# Nanobody replacements against acetylglutamate kinase

The target was acetylglutamate kinase from Lactococcus lactis.

Target sequence: MSAEQFILLSDVRGLYGNFPDEESFIDEINLTNLEKLVKEKKITDGMIPKIEAIKYAMFEGLGQAVLLDGRVPHALLLELFTDKGQGTMINH

Starting nanobody, the binder (numbered sequentially along the chain): QVQLQESGGGLVQAGGSLRLSCAASGNTSSINIMGWYRQAPGKEREFVAAIGRPGRAYYADSVKGRFTISRDNAKNTVYLQMNSLKPEDTAVYYCAGLETGYWGQGTQVTVSS

In silico complex, binder last:
Amino acid sequence: MSAEQFILLSDVRGLYGNFPDEESFIDEINLTNLEKLVKEKKITDGMIPKIEAIKYAMFEGLGQAVLLDGRVPHALLLELFTDKGQGTMINH
Amino acid sequence: QVQLQESGGGLVQAGGSLRLSCAASGNTSSINIMGWYRQAPGKEREFVAAIGRPGRAYYADSVKGRFTISRDNAKNTVYLQMNSLKPEDTAVYYCAGLETGYWGQGTQVTVSS
Repeated sequence: MSAEQFILLSDVRGLYGNFPDEESFIDEINLTNLEKLVKEKKITDGMIPKIEAIKYAMFEGLGQAVLLDGRVPHALLLELFTDKGQGTMINH
Repeated sequence: QVQLQESGGGLVQAGGSLRLSCAASGNTSSINIMGWYRQAPGKEREFVAAIGRPGRAYYADSVKGRFTISRDNAKNTVYLQMNSLKPEDTAVYYCAGLETGYWGQGTQVTVSS
């Protein structure tokens, strides 16, 4: 199992069950439920290819992925040094 | 930052073949995974194929065995060879740099019966 992450920046905070309702923000999701979320059409056009990139990378062997808000300065550092809630983590 | 230009679409009879191209320009070093999607009228855009710069090709079940994705890194171009075309393959085909979320403008493929 790879300990490496595939990190992708987005133009929103991460994934939502019902965007833009902040109560529906998803901090962690597995690949099965991610595909279900896409089929429910809760995903913007720009996010569709990014989710496919995540699936590709995890199928090729990476252990997890993280979607981070690219609008937040130093989003990667915040993810590394703060509690959860910075973005959406995608696990197998 | 990245521009994607599809070409090679057209009208073809069922059973025929077409080869699509997607030329990438601009800051292409940030794109390791390229993909093809398609959208038929009244339907959602669906995944067709993807290929990584290191890595293998992946295909939607509906096109496995008929379509082949390949890339020429020297030309920053990916290809979709479409064989044994069916009327159900009629759609606008879009190229995407997957990590970037950017789409090309699309190229129309029409398969007549």

All structures and outcomes below were computed with a structural model and have not been verified by experiment.

## Trial 1: A to G at position 96 and L to Q at position 98

Replacing A with G at position 96 and L with Q at position 98, both in the binder's CDR3, ranked far below the starting design, which remained the parent sequence. In the parent, A96 rested against target P49, while L98 lay across target P49, E52 and A53 and made a backbone hydrogen bond with target K50. The variant could not be placed reliably. Both replacements reduced nonpolar surface, so either could have been responsible.

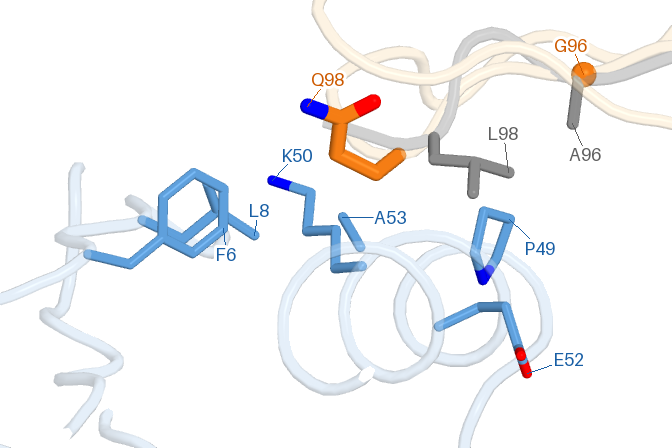
A to G at position 96 and L to Q at position 98 on the parent's pose near target P49, K50, E52 and A53, with old side chains gray, new ones orange and target residues blue. Only one of the repeated predictions is pictured each time, with dashes for its possible hydrogen bonds; the discussion ignores those that don't recur across predictions.

## Trial 2: R to G at position 56

With R changed to G at position 56 in CDR2, the binder underperformed in silico, and the parent was kept. Glycine preserved the backbone hydrogen bond to target Y56 but lost arginine's packing and salt bridge with target E60. Binder W103 also lost contact with target I48. The charge pair with E60 therefore probably contributed to predicted binding.

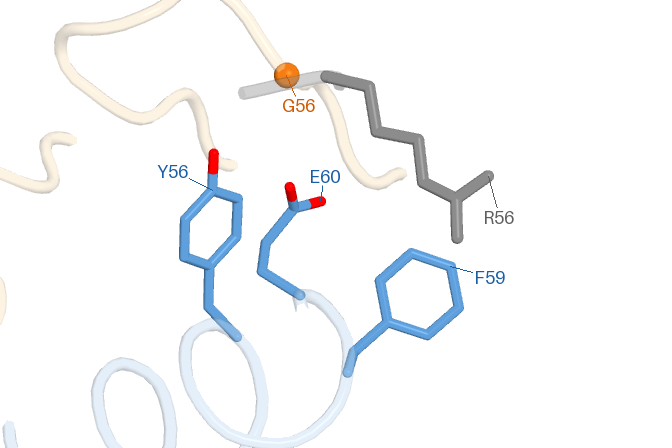
R to G at position 56, with target Y56, F59 and E60.

## Trial 3: A to V at position 96

The replacement of A with V at position 96 outperformed the parent in silico and was carried forward. Like alanine, valine sat against target P49, and its larger nonpolar side chain may have fitted the proline ring more closely. Binder E99 gained a backbone hydrogen bond to target K50. The improvement came despite losses in the framework: Y37 and E44 no longer packed against target E52 and K41, respectively, and W103 lost its hydrogen bond to the target D45 backbone.

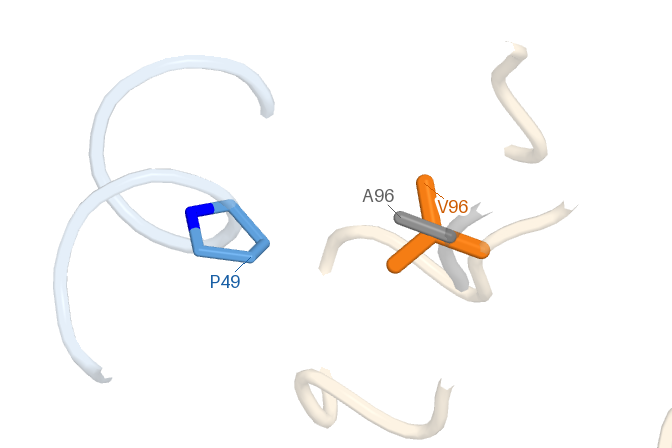
A to V at position 96, with target P49.

## Trial 4: G to S at position 52 and Y to W at position 58

Combining G to S at position 52 with Y to W at position 58 ranked far lower than the parent sequence, now carrying V96. The binder's G52 backbone had been hydrogen-bonded to target Y56. Binder Y58 had covered target Y56, F59 and E60, with hydrogen bonds to E60 and the F59 backbone. No dependable pose emerged. Added bulk at either CDR2 position may have crowded the target helix.

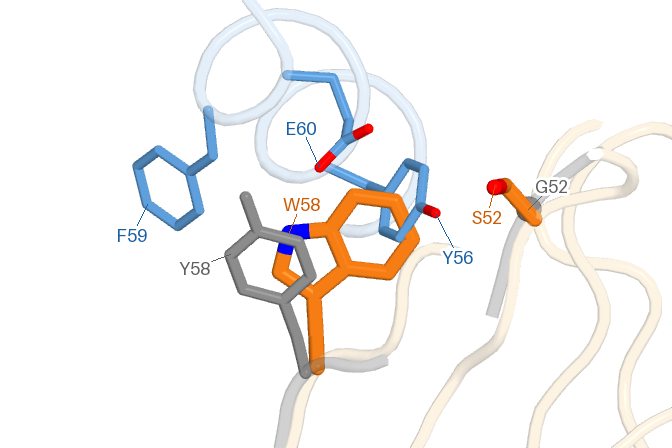
G to S at position 52 and Y to W at position 58 on the parent's pose, with target Y56, F59 and E60.

## Trial 5: E to L at position 99

Changing E to L at position 99 in CDR3 underperformed by a wide margin in silico and was discarded. Binder E99 had touched target L8 and hydrogen-bonded through its backbone to target K50. Leucine might seem a natural partner for L8, yet the model found no credible complex. The parent's contacts did not explain this preference for glutamate.

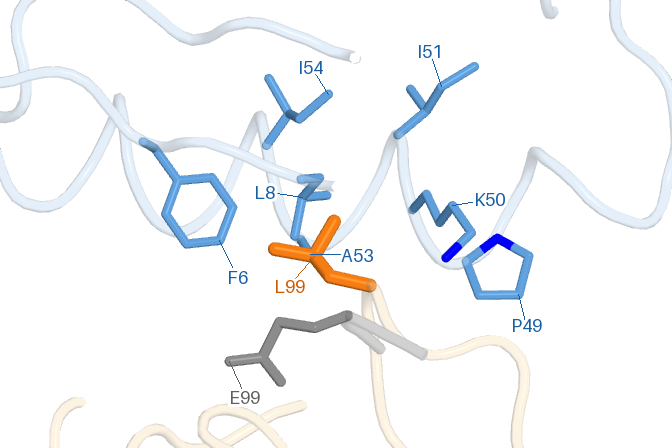
E to L at position 99 on the parent's pose, with target residues including F6, L8 and K50.

## Trial 6: A to G at position 50 and Y to F at position 58

The CDR2 pair A to G at position 50 and Y to F at position 58 ranked much lower, leaving the parent in place. Glycine removed a methyl group that had rested on target Y56, and phenylalanine removed the Y58 hydroxyl near target F59 and E60. The variant's position on the target was uncertain, and this trial could not separate the two effects.

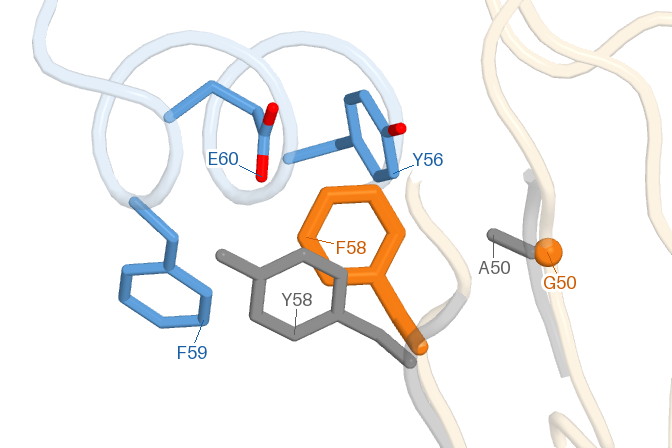
A to G at position 50 and Y to F at position 58 on the parent's pose, with target Y56, F59 and E60.

## Trial 7: E to M at position 99

E to M at position 99 also ranked far lower and was dropped. Methionine is flexible and unbranched, and could in principle have kept the contact with target L8, but it gave no reliable pose. Together with the leucine result, this suggested that the position needed polarity or charge, although E99 showed no salt bridge.

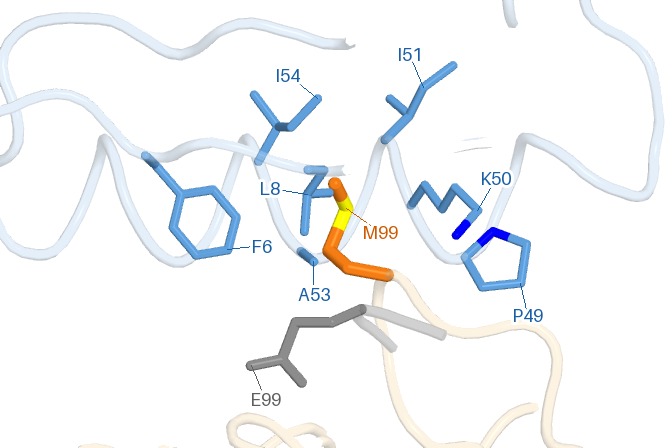
E to M at position 99 on the parent's pose, with target residues including F6, L8 and K50.

## Trial 8: Y to L at position 58 and L to F at position 98

A variant with Y to L at position 58 and L to F at position 98 heavily underperformed the parent in silico and was not kept. Its docking was uncertain. Leucine lacked the ring and hydroxyl that Y58 had presented to target Y56, F59 and E60, while phenylalanine may have been too large for L98's place against target P49, E52 and A53.

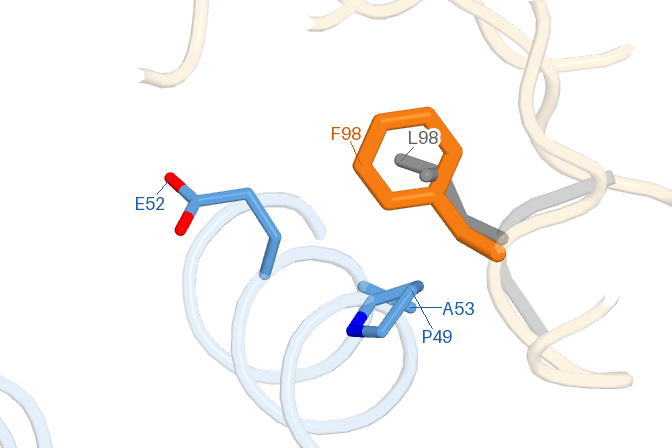
L to F at position 98, with target P49, E52 and A53.

## Trial 9: Y to R at position 58

Replacing Y with R at position 58 ranked about level with the parent, which was retained. Arginine still lay against target Y56 and F59 but lost the hydrogen bonds and the contact with target E60, so these were evidently dispensable in this variant. Its flat, positively charged end may have compensated by suiting the aromatic rings, though it formed no salt bridge with E60.

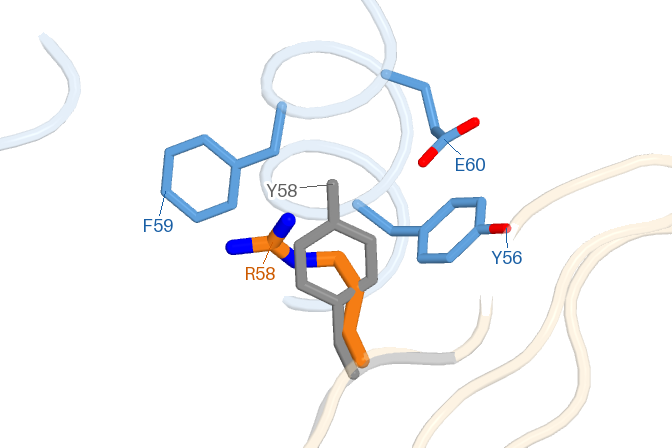
Y to R at position 58, with target Y56, F59 and E60.

## Trial 10: P to R at position 54 and G to E at position 101

P to R at position 54 in CDR2, together with G to E at position 101 in CDR3, ranked far lower and was set aside. Binder P54 had made no consistent contact, and G101 had only grazed target P49, so lost contacts hardly explained the absence of a reliable pose. Proline and glycine have distinctive backbone preferences, and replacing either may have reshaped a loop.

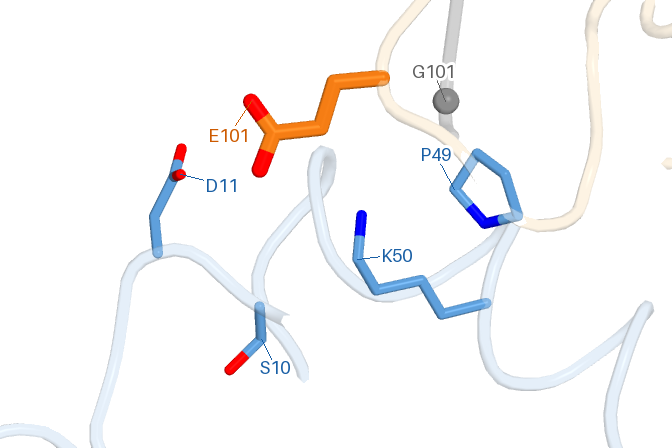
G to E at position 101, with target S10, D11, P49 and K50.

## Trial 11: R to H at position 56 and L to I at position 98

With R to H at position 56 and L to I at position 98, the binder greatly underperformed in silico, and the parent stood. No convincing complex was predicted. Histidine, shorter and mostly neutral, was unlikely to keep the salt bridge to target E60. Since even glycine at position 56 had preserved a pose, isoleucine's branching close to the backbone may also have disturbed the fit at target P49, E52 and A53.

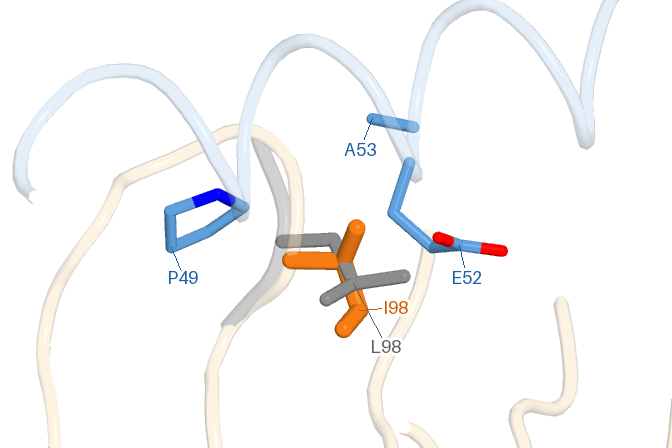
L to I at position 98 on the parent's pose, with target P49, E52 and A53.

## Trial 12: I to L at position 31 and I to L at position 51

The replacements I to L at position 31 in CDR1 and I to L at position 51 in CDR2 ranked higher, and both entered the parent sequence. Before and after, binder residue 31 had no persistent target contact and residue 51 only brushed target Y56. These contacts did not account for the gain. A subtle change in loop support was possible, but neither replacement could be credited alone.

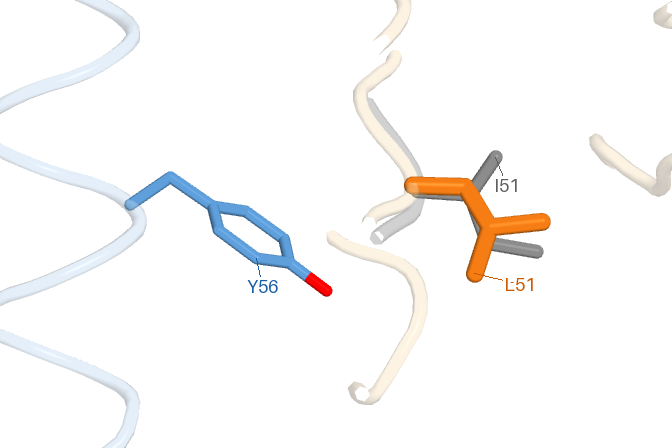
I to L at position 51, with target Y56.

## Trial 13: Y to F at position 58

On its own, Y to F at position 58 ranked far below the updated parent and was rejected. Removing just the hydroxyl, the likely source of the hydrogen bond to target E60, left the pose unresolved. Arginine had been tolerated without that bond, so the position may have needed a large side chain with a polar end more than any particular bond.

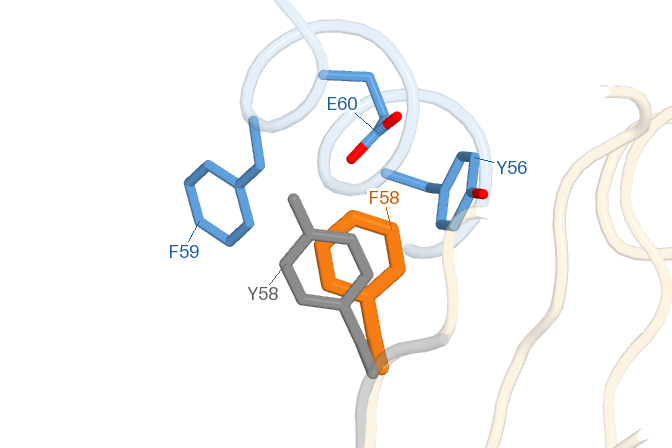
Y to F at position 58 on the parent's pose, with target Y56, F59 and E60.

## Trial 14: L to R at position 98 and E to F at position 99

Changing L to R at position 98 and E to F at position 99 underperformed sharply in silico, so the parent was unchanged. The model could not settle on a complex. Arginine introduced a long, charged side chain where leucine had met target P49, E52 and A53. Phenylalanine was another nonpolar substitute for E99 beside target L8, and might alone have caused the drop.

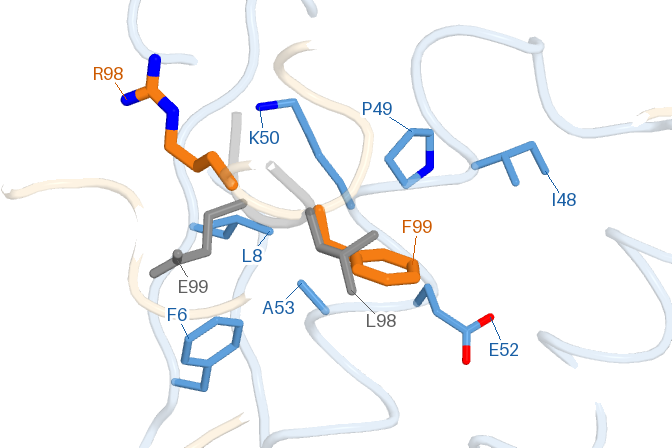
L to R at position 98 and E to F at position 99 on the parent's pose, with target residues including L8, P49, E52 and A53.

## Trial 15: G to K at position 52

G to K at position 52 ranked much lower than the parent and was not adopted. Binder G52 had approached target Y56 closely enough for a backbone hydrogen bond, whereas the lysine variant had no trustworthy pose. There was probably little room for a side chain here, consistent with the earlier serine-containing variant.

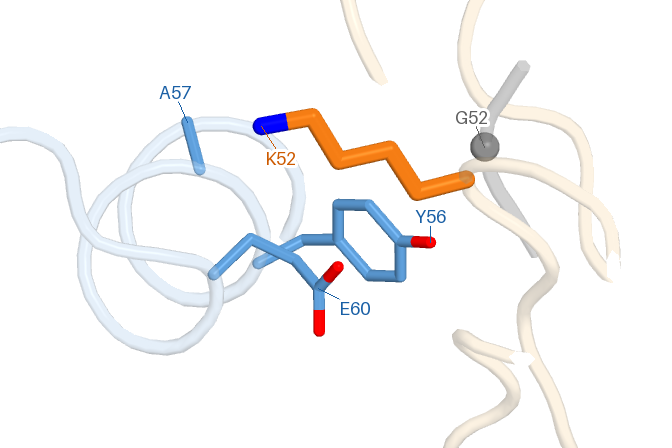
G to K at position 52 on the parent's pose, with target Y56, A57 and E60.

## Trial 16: Y to L at position 58 and L to G at position 98

Pairing Y to L at position 58 with L to G at position 98 ranked far lower, and the parent was kept. Leucine offered no polar end toward target E60, and glycine removed the side chain that had covered target P49, E52 and A53. Either loss could have explained why no reliable placement was found.

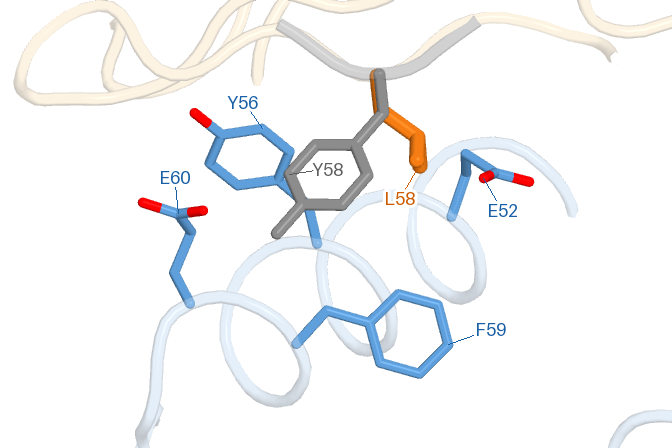
Y to L at position 58 on the parent's pose, with target E52, Y56, F59 and E60.

## The resulting design

The best design came from trial 12 and carried I to L at positions 31 and 51 and A to V at position 96. It far outperformed the starting nanobody in silico, and its interface was predicted with confidence.

Final sequence: QVQLQESGGGLVQAGGSLRLSCAASGNTSSLNIMGWYRQAPGKEREFVAALGRPGRAYYADSVKGRFTISRDNAKNTVYLQMNSLKPEDTAVYYCVGLETGYWGQGTQVTVSS

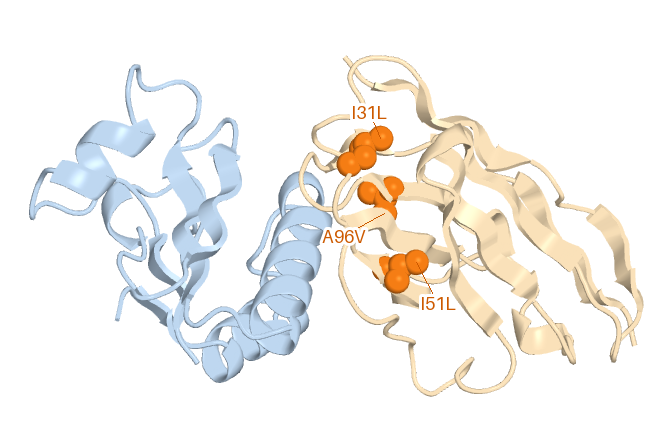
The whole final complex, with the target pale blue, the binder pale orange and side chains that differ from the start as orange spheres.

## What the predictions favored against this target

The modelled interface centered on the target's helical surface from I48 to E60. Around target P49 and A53, the predictions favored nonpolar binder residues: V96, which ranked above alanine, and L98, supported by W103. Every variant that replaced L98 ranked far lower, although each carried a second replacement. Binder I33 met target F6, A53 and Y56, while framework residues Y37, F47 and E44 engaged target I48, E52 and K41, respectively; these binder positions were not varied.

Around target Y56, F59 and E60, the predictions favored glycine at binder position 52, arginine at 56 for the salt bridge, and a large, polar-ended residue, tyrosine or arginine, at 58. Leucines at 31 and 51 were favored as a pair, with little direct contact. The clearest replacements to avoid were nonpolar residues in place of E99, a long side chain in place of G52, phenylalanine in place of Y58 and, less severely, loss of the R56 side chain.